Student: A lone glutamate sits in a loop at this site on the target, a DUF6484 domain-containing protein. The binder is a nanobody.

Target sequence: MSSLRDKRSSRIEDPLASATPAVRLAGRGQEVVIGTITSVAANGDVKVNFAGTAAGLPVAALTTAVIGADDIGRRAALFFIEGDPARPLVLGLIREETTVVTAAGSDTQRAERGAALLDGERVVLTAQSEIELKCGKASITLTRAGKILIRGAYVLSRSSGANRIQGGSVEIN

Starting nanobody: QVQLQESGGGLVQAGGSLRLSCAASGSISSSAAWGWYRQAPGKQREFVAISANGRTNYAGSVKGRFTISRDNAKNTVYLQMNSLEPEDTAVYYCNVYDGDDSYWGQGTQVTVSA

What meets that glutamate?

Tutor: It is target E96, and it forms a salt bridge with binder R55 in CDR2. Numbering runs sequentially along each chain, not by an antibody scheme. All structures and outcomes here are computed, so they are plausible but unconfirmed by measurement.

Student: The starting nanobody is our incumbent, the best so far. Take R55K+Y97Q. Besides that bridge, R55 hydrogen-bonds to the target backbone at D70 and I72. Y97, in CDR3, lies against target T38, S39 and P58.

Tutor: The mutant ranks lower and has no reliable placement on the target. Lysine keeps the charge but may lack the hydrogen-bonding reach of arginine's guanidinium group.

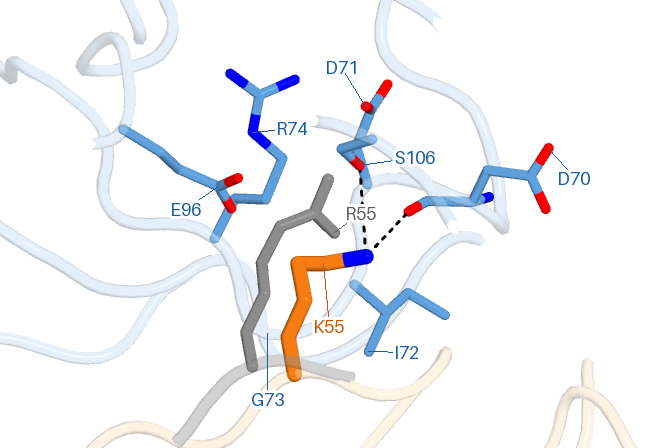
R55K near target D70, I72 and E96, with the old side chain gray, the new one orange and target residues blue. These views use one predicted model apiece and draw its polar contacts as dashes; some don't hold up in repeat predictions, and the text doesn't count them.

Student: What about A52S+R55K? A52, in CDR2, rests against target I72.

Tutor: Computed binding goes far down, and the pose is uncertain. Besides losing arginine, this puts a hydroxyl beside a hydrophobic side chain, possibly a poor match.

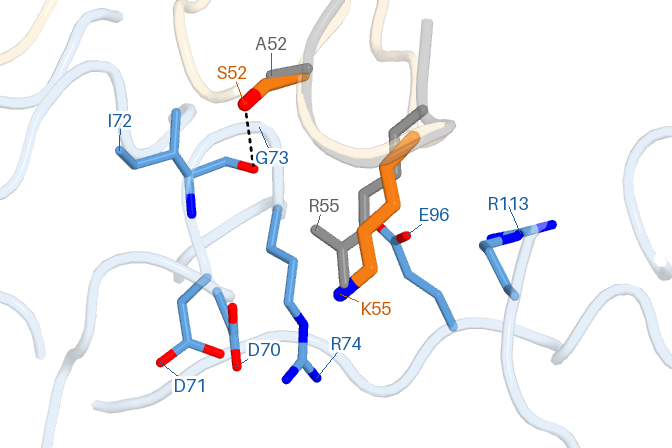
A52S+R55K with target D70, I72 and E96.

Student: And S31D+G99Y? S31 in CDR1 touches target A69, while G99 in CDR3 grazes target S39, V40 and A41.

Tutor: A predicted loss, without a dependable pose. Aspartate might be repelled by target D70, or tyrosine might not fit where glycine does.

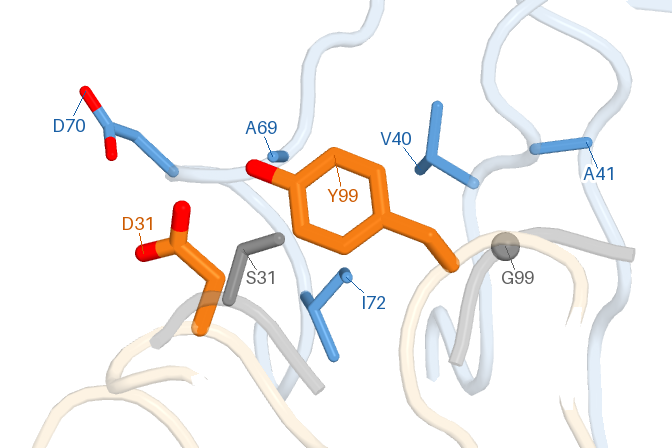
S31D+G99Y with target V40, A41, A69 and D70.

Student: In I50M+Y97K, I50 of CDR2 starts against target T36 and T38, and Y97 against T38, S39 and P58.

Tutor: This is predicted to weaken binding. K97 keeps tyrosine's partners, but M50 touches only T38. Framework Y37 loses its hydrogen bond to target N49 while gaining contact with target L57. New hydrogen bonds, from binder N57 to target T36 and binder D100 to the target's A42 backbone, apparently don't compensate. Branched isoleucine may fit the threonines better.

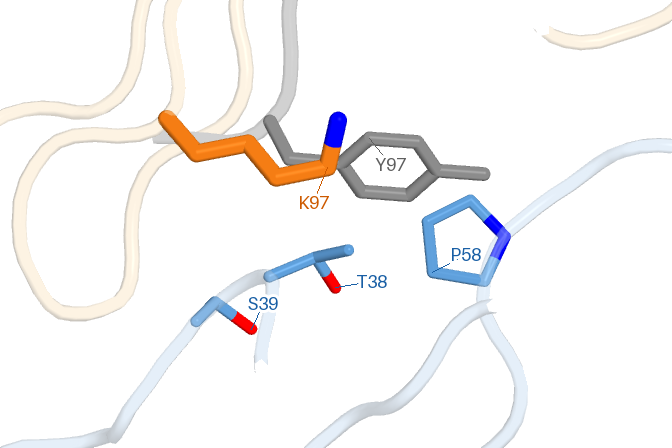
Y97K with target T38, S39 and P58.

Student: How does A33Y+R55L fare? A33 in CDR1 brushes target T38 and I72, and R55 holds the salt bridge.

Tutor: It ranks far lower, with no settled pose. Leucine's side chain cannot make polar bonds, and tyrosine may crowd the target.

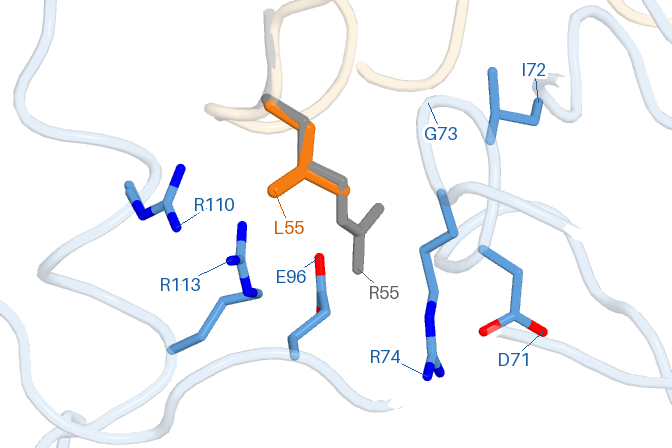
R55L, overlaid on the incumbent's pose, with target I72, R74 and E96.

Student: A33N+G54I changes that same alanine, plus a CDR2 glycine with no lasting target contact.

Tutor: A large predicted loss, and no trustworthy contacts explain it. Asparagine may be too big, or the loop may need glycine's flexibility.

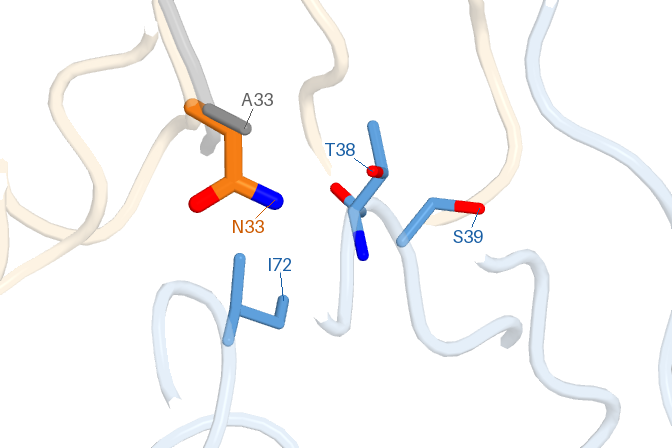
A33N, overlaid on the incumbent's pose, with target T38, S39 and I72.

Student: G54D+R55H pairs that glycine with the arginine, which also lies along target G73 and R74.

Tutor: Computed binding goes down. H55 still touches G73 and R74 and hydrogen-bonds to E96, but the salt bridge and backbone bonds disappear, a likely cost. D54 finds no steady partner, while binder Y37 and D100 lose target P58 and A41, respectively.

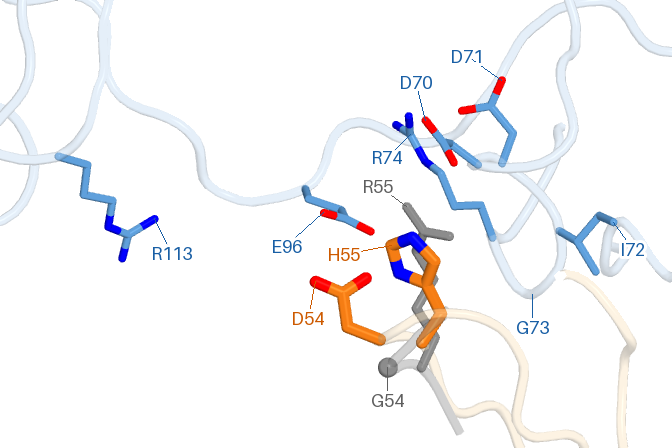
G54D+R55H with target G73, R74 and E96.

Student: What of Y97Q+D100S? Y97 covers target T38, S39 and P58, and D100, also in CDR3, touches target A41.

Tutor: It ranks higher and becomes the incumbent, so both swaps carry forward. Q97 keeps only P58, S100 just skims A41, and binder N53 no longer rests against target D70. These thinner contacts don't explain the gain, and neither swap can be credited alone.

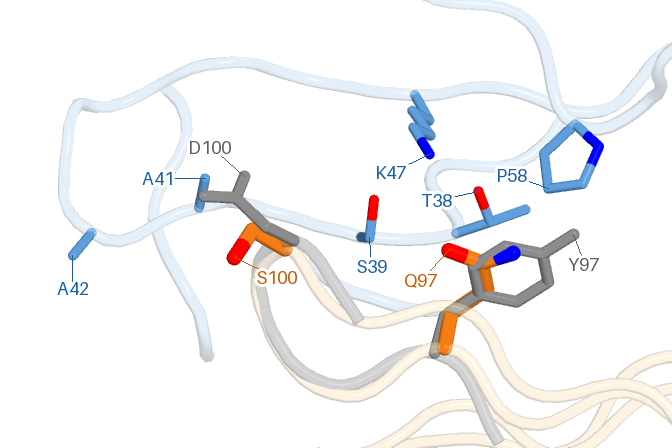
Y97Q+D100S with target T38, S39, A41 and P58.

Student: On that background, R55P+N57D? R55 still bridges to E96. N57, in CDR2, hydrogen-bonds to the target's G73 backbone and touches target R75.

Tutor: The mutant ranks far below the incumbent, with its placement unresolved. Proline removes arginine's bonds and may distort CDR2, while aspartate lacks asparagine's hydrogen-bond donor.

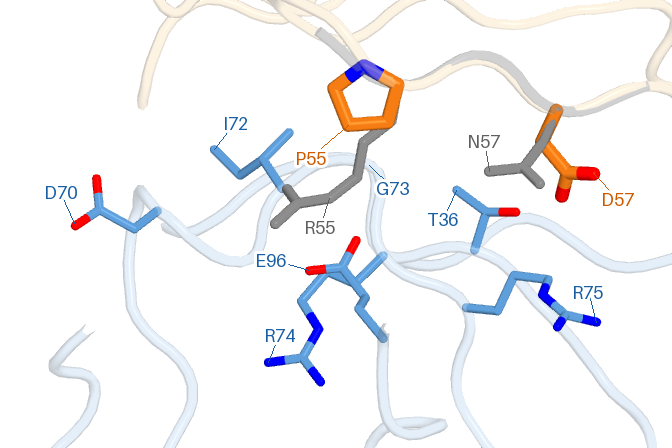
R55P+N57D, overlaid on the incumbent's pose, with target G73, R75 and E96.

Student: And A33T+R55K? A33 now sits against target T38, and R55 has its usual partners.

Tutor: Predicted binding weakens sharply, and no clear pose emerges. Threonine's branch may crowd T38, compounding the loss of arginine.

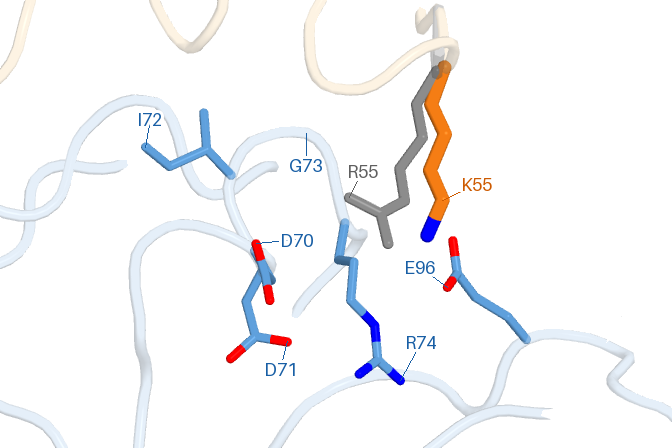
R55K, overlaid on the incumbent's pose, with target D70, I72 and E96.

Student: R55T+G99Q replaces the bridging arginine and the glycine that grazes target S39 to A41.

Tutor: A large predicted loss, with no firm placement. Threonine is probably too short to span the gap between E96 and the target backbone. Glutamine's share is unknown.

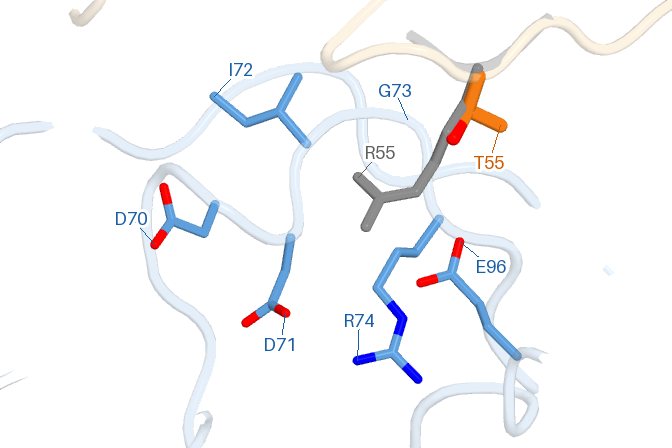
R55T, overlaid on the incumbent's pose, with target D70, I72 and E96.

Student: What about R55T+N57Y? Both original residues bond to the target backbone between D70 and G73.

Tutor: Computed binding drops steeply. The contacts are uncertain, but changing both side chains plausibly undoes the hold on that stretch.

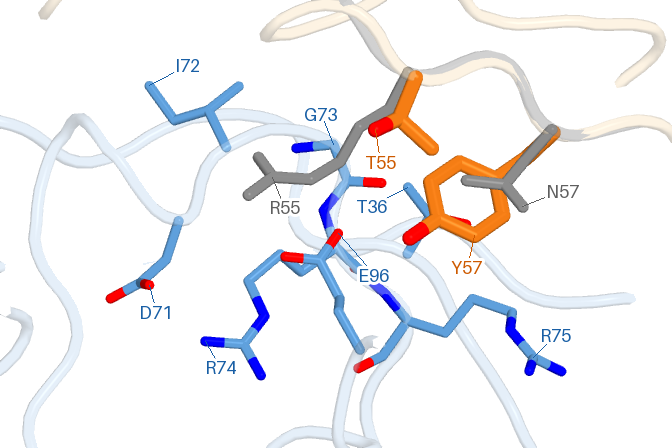
R55T+N57Y, overlaid on the incumbent's pose, with target T36, G73, R75 and E96.

Student: And N53Y+R55H? N53, in CDR2, hydrogen-bonds to the target backbone at A69 and I72, beside R55's bonds.

Tutor: It ranks far lower and lacks a convincing pose. The rings probably cannot reproduce those backbone bonds.

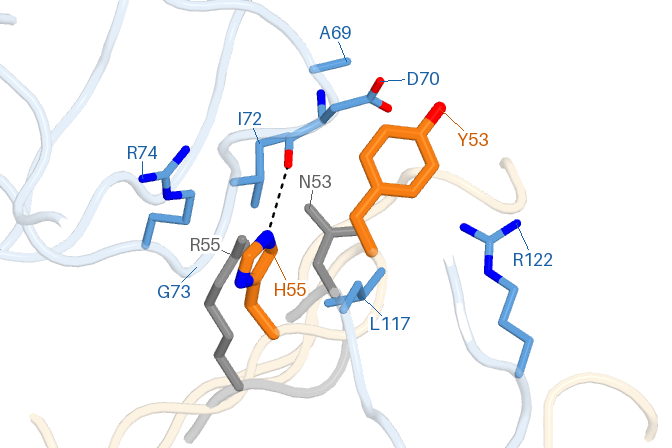
N53Y+R55H with target A69, D70 and I72.

Student: S31T+R55K alters the arginine and a serine that now only brushes target I72.

Tutor: This is predicted to weaken binding greatly, leaving the pose in doubt. Since S31 is peripheral, suspicion falls on lysine, though its effect isn't isolated.

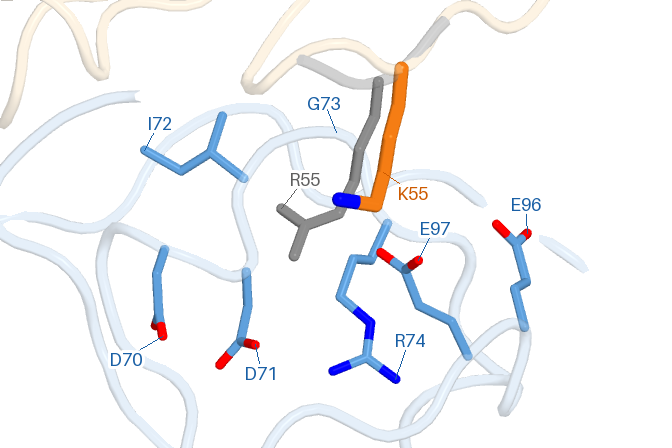
R55K with target D70, I72, R74 and E96.

Student: How about I50N+R55N? I50 lies over target T36 and T38, while R55 reaches E96.

Tutor: Computed binding goes far down, with no reliable pose. Asparagine probably offers too little nonpolar surface at 50 and too little reach at 55.

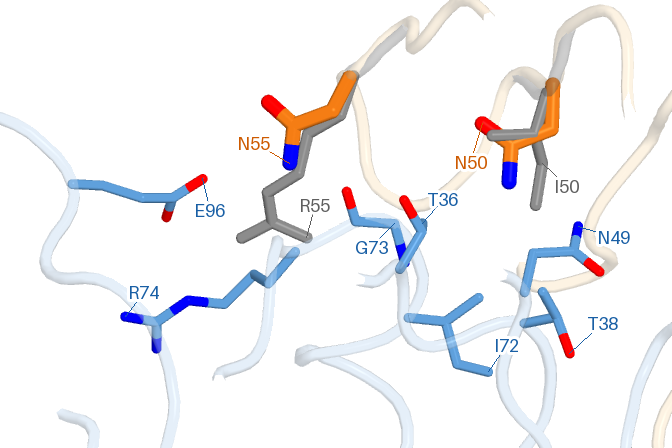
I50N+R55N, overlaid on the incumbent's pose, with target T36, T38 and E96.

Student: And A33S+N57Q? A33 touches target T38, while N57 bonds to the target's G73 backbone and meets R75.

Tutor: A predicted gain, making this the incumbent. S33 hydrogen-bonds to the T38 backbone. Q57 keeps asparagine's contacts and also reaches target T36. A small hydroxyl and a longer amide seem to add contacts without disruption, though either could account for the gain.

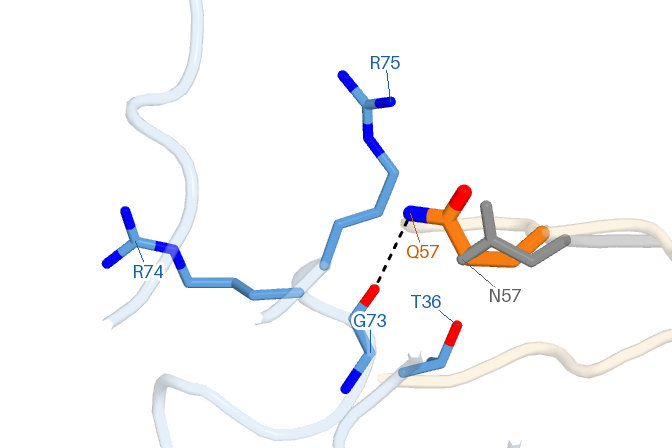
N57Q with target T36, G73, R74 and R75.

Student: Which design is best overall?

Tutor: The one carrying A33S+N57Q+Y97Q+D100S. It ranks far higher than the start, with moderate confidence in its predicted interface.

Final sequence: QVQLQESGGGLVQAGGSLRLSCAASGSISSSASWGWYRQAPGKQREFVAISANGRTQYAGSVKGRFTISRDNAKNTVYLQMNSLEPEDTAVYYCNVQDGSDSYWGQGTQVTVSA

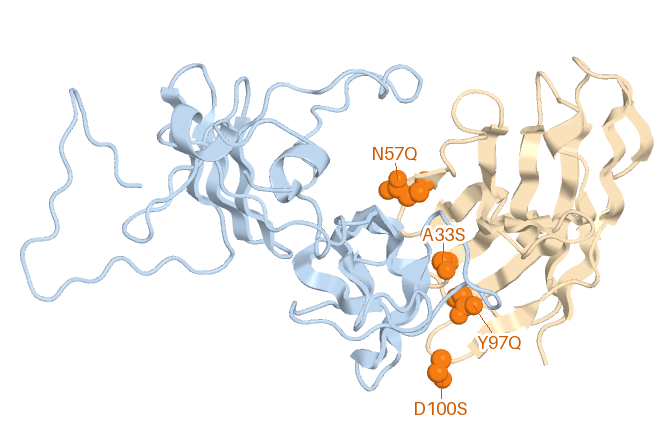
The whole final complex, with the target pale blue, the binder pale orange and side chains that differ from the start as orange spheres.

Student: So what does this target want from a binder?

Tutor: The predictions favor hydrogen-bond donors in CDR2 facing the target backbone from A69 to G73: asparagine at 53, an amide such as glutamine at 57, and arginine at 55, which also pairs with target E96. Every mutant replacing R55 ranks lower, even with lysine, although each carries a second swap.

Around these, they favor nonpolar I50 over target T36 and T38, small A52 against target I72, and a small residue such as serine at 33. Framework Y37, F47 and W104 cover the patch around target N49 and P58. In CDR3, Q97 and S100 are favored as a pair, with Q97 against target S39 and P58.

Judging from paired swaps, avoid replacing R55, putting anything larger than serine at 33, adding side chains at G54 or G99, or trading the backbone-binding amides for aromatic or acidic residues.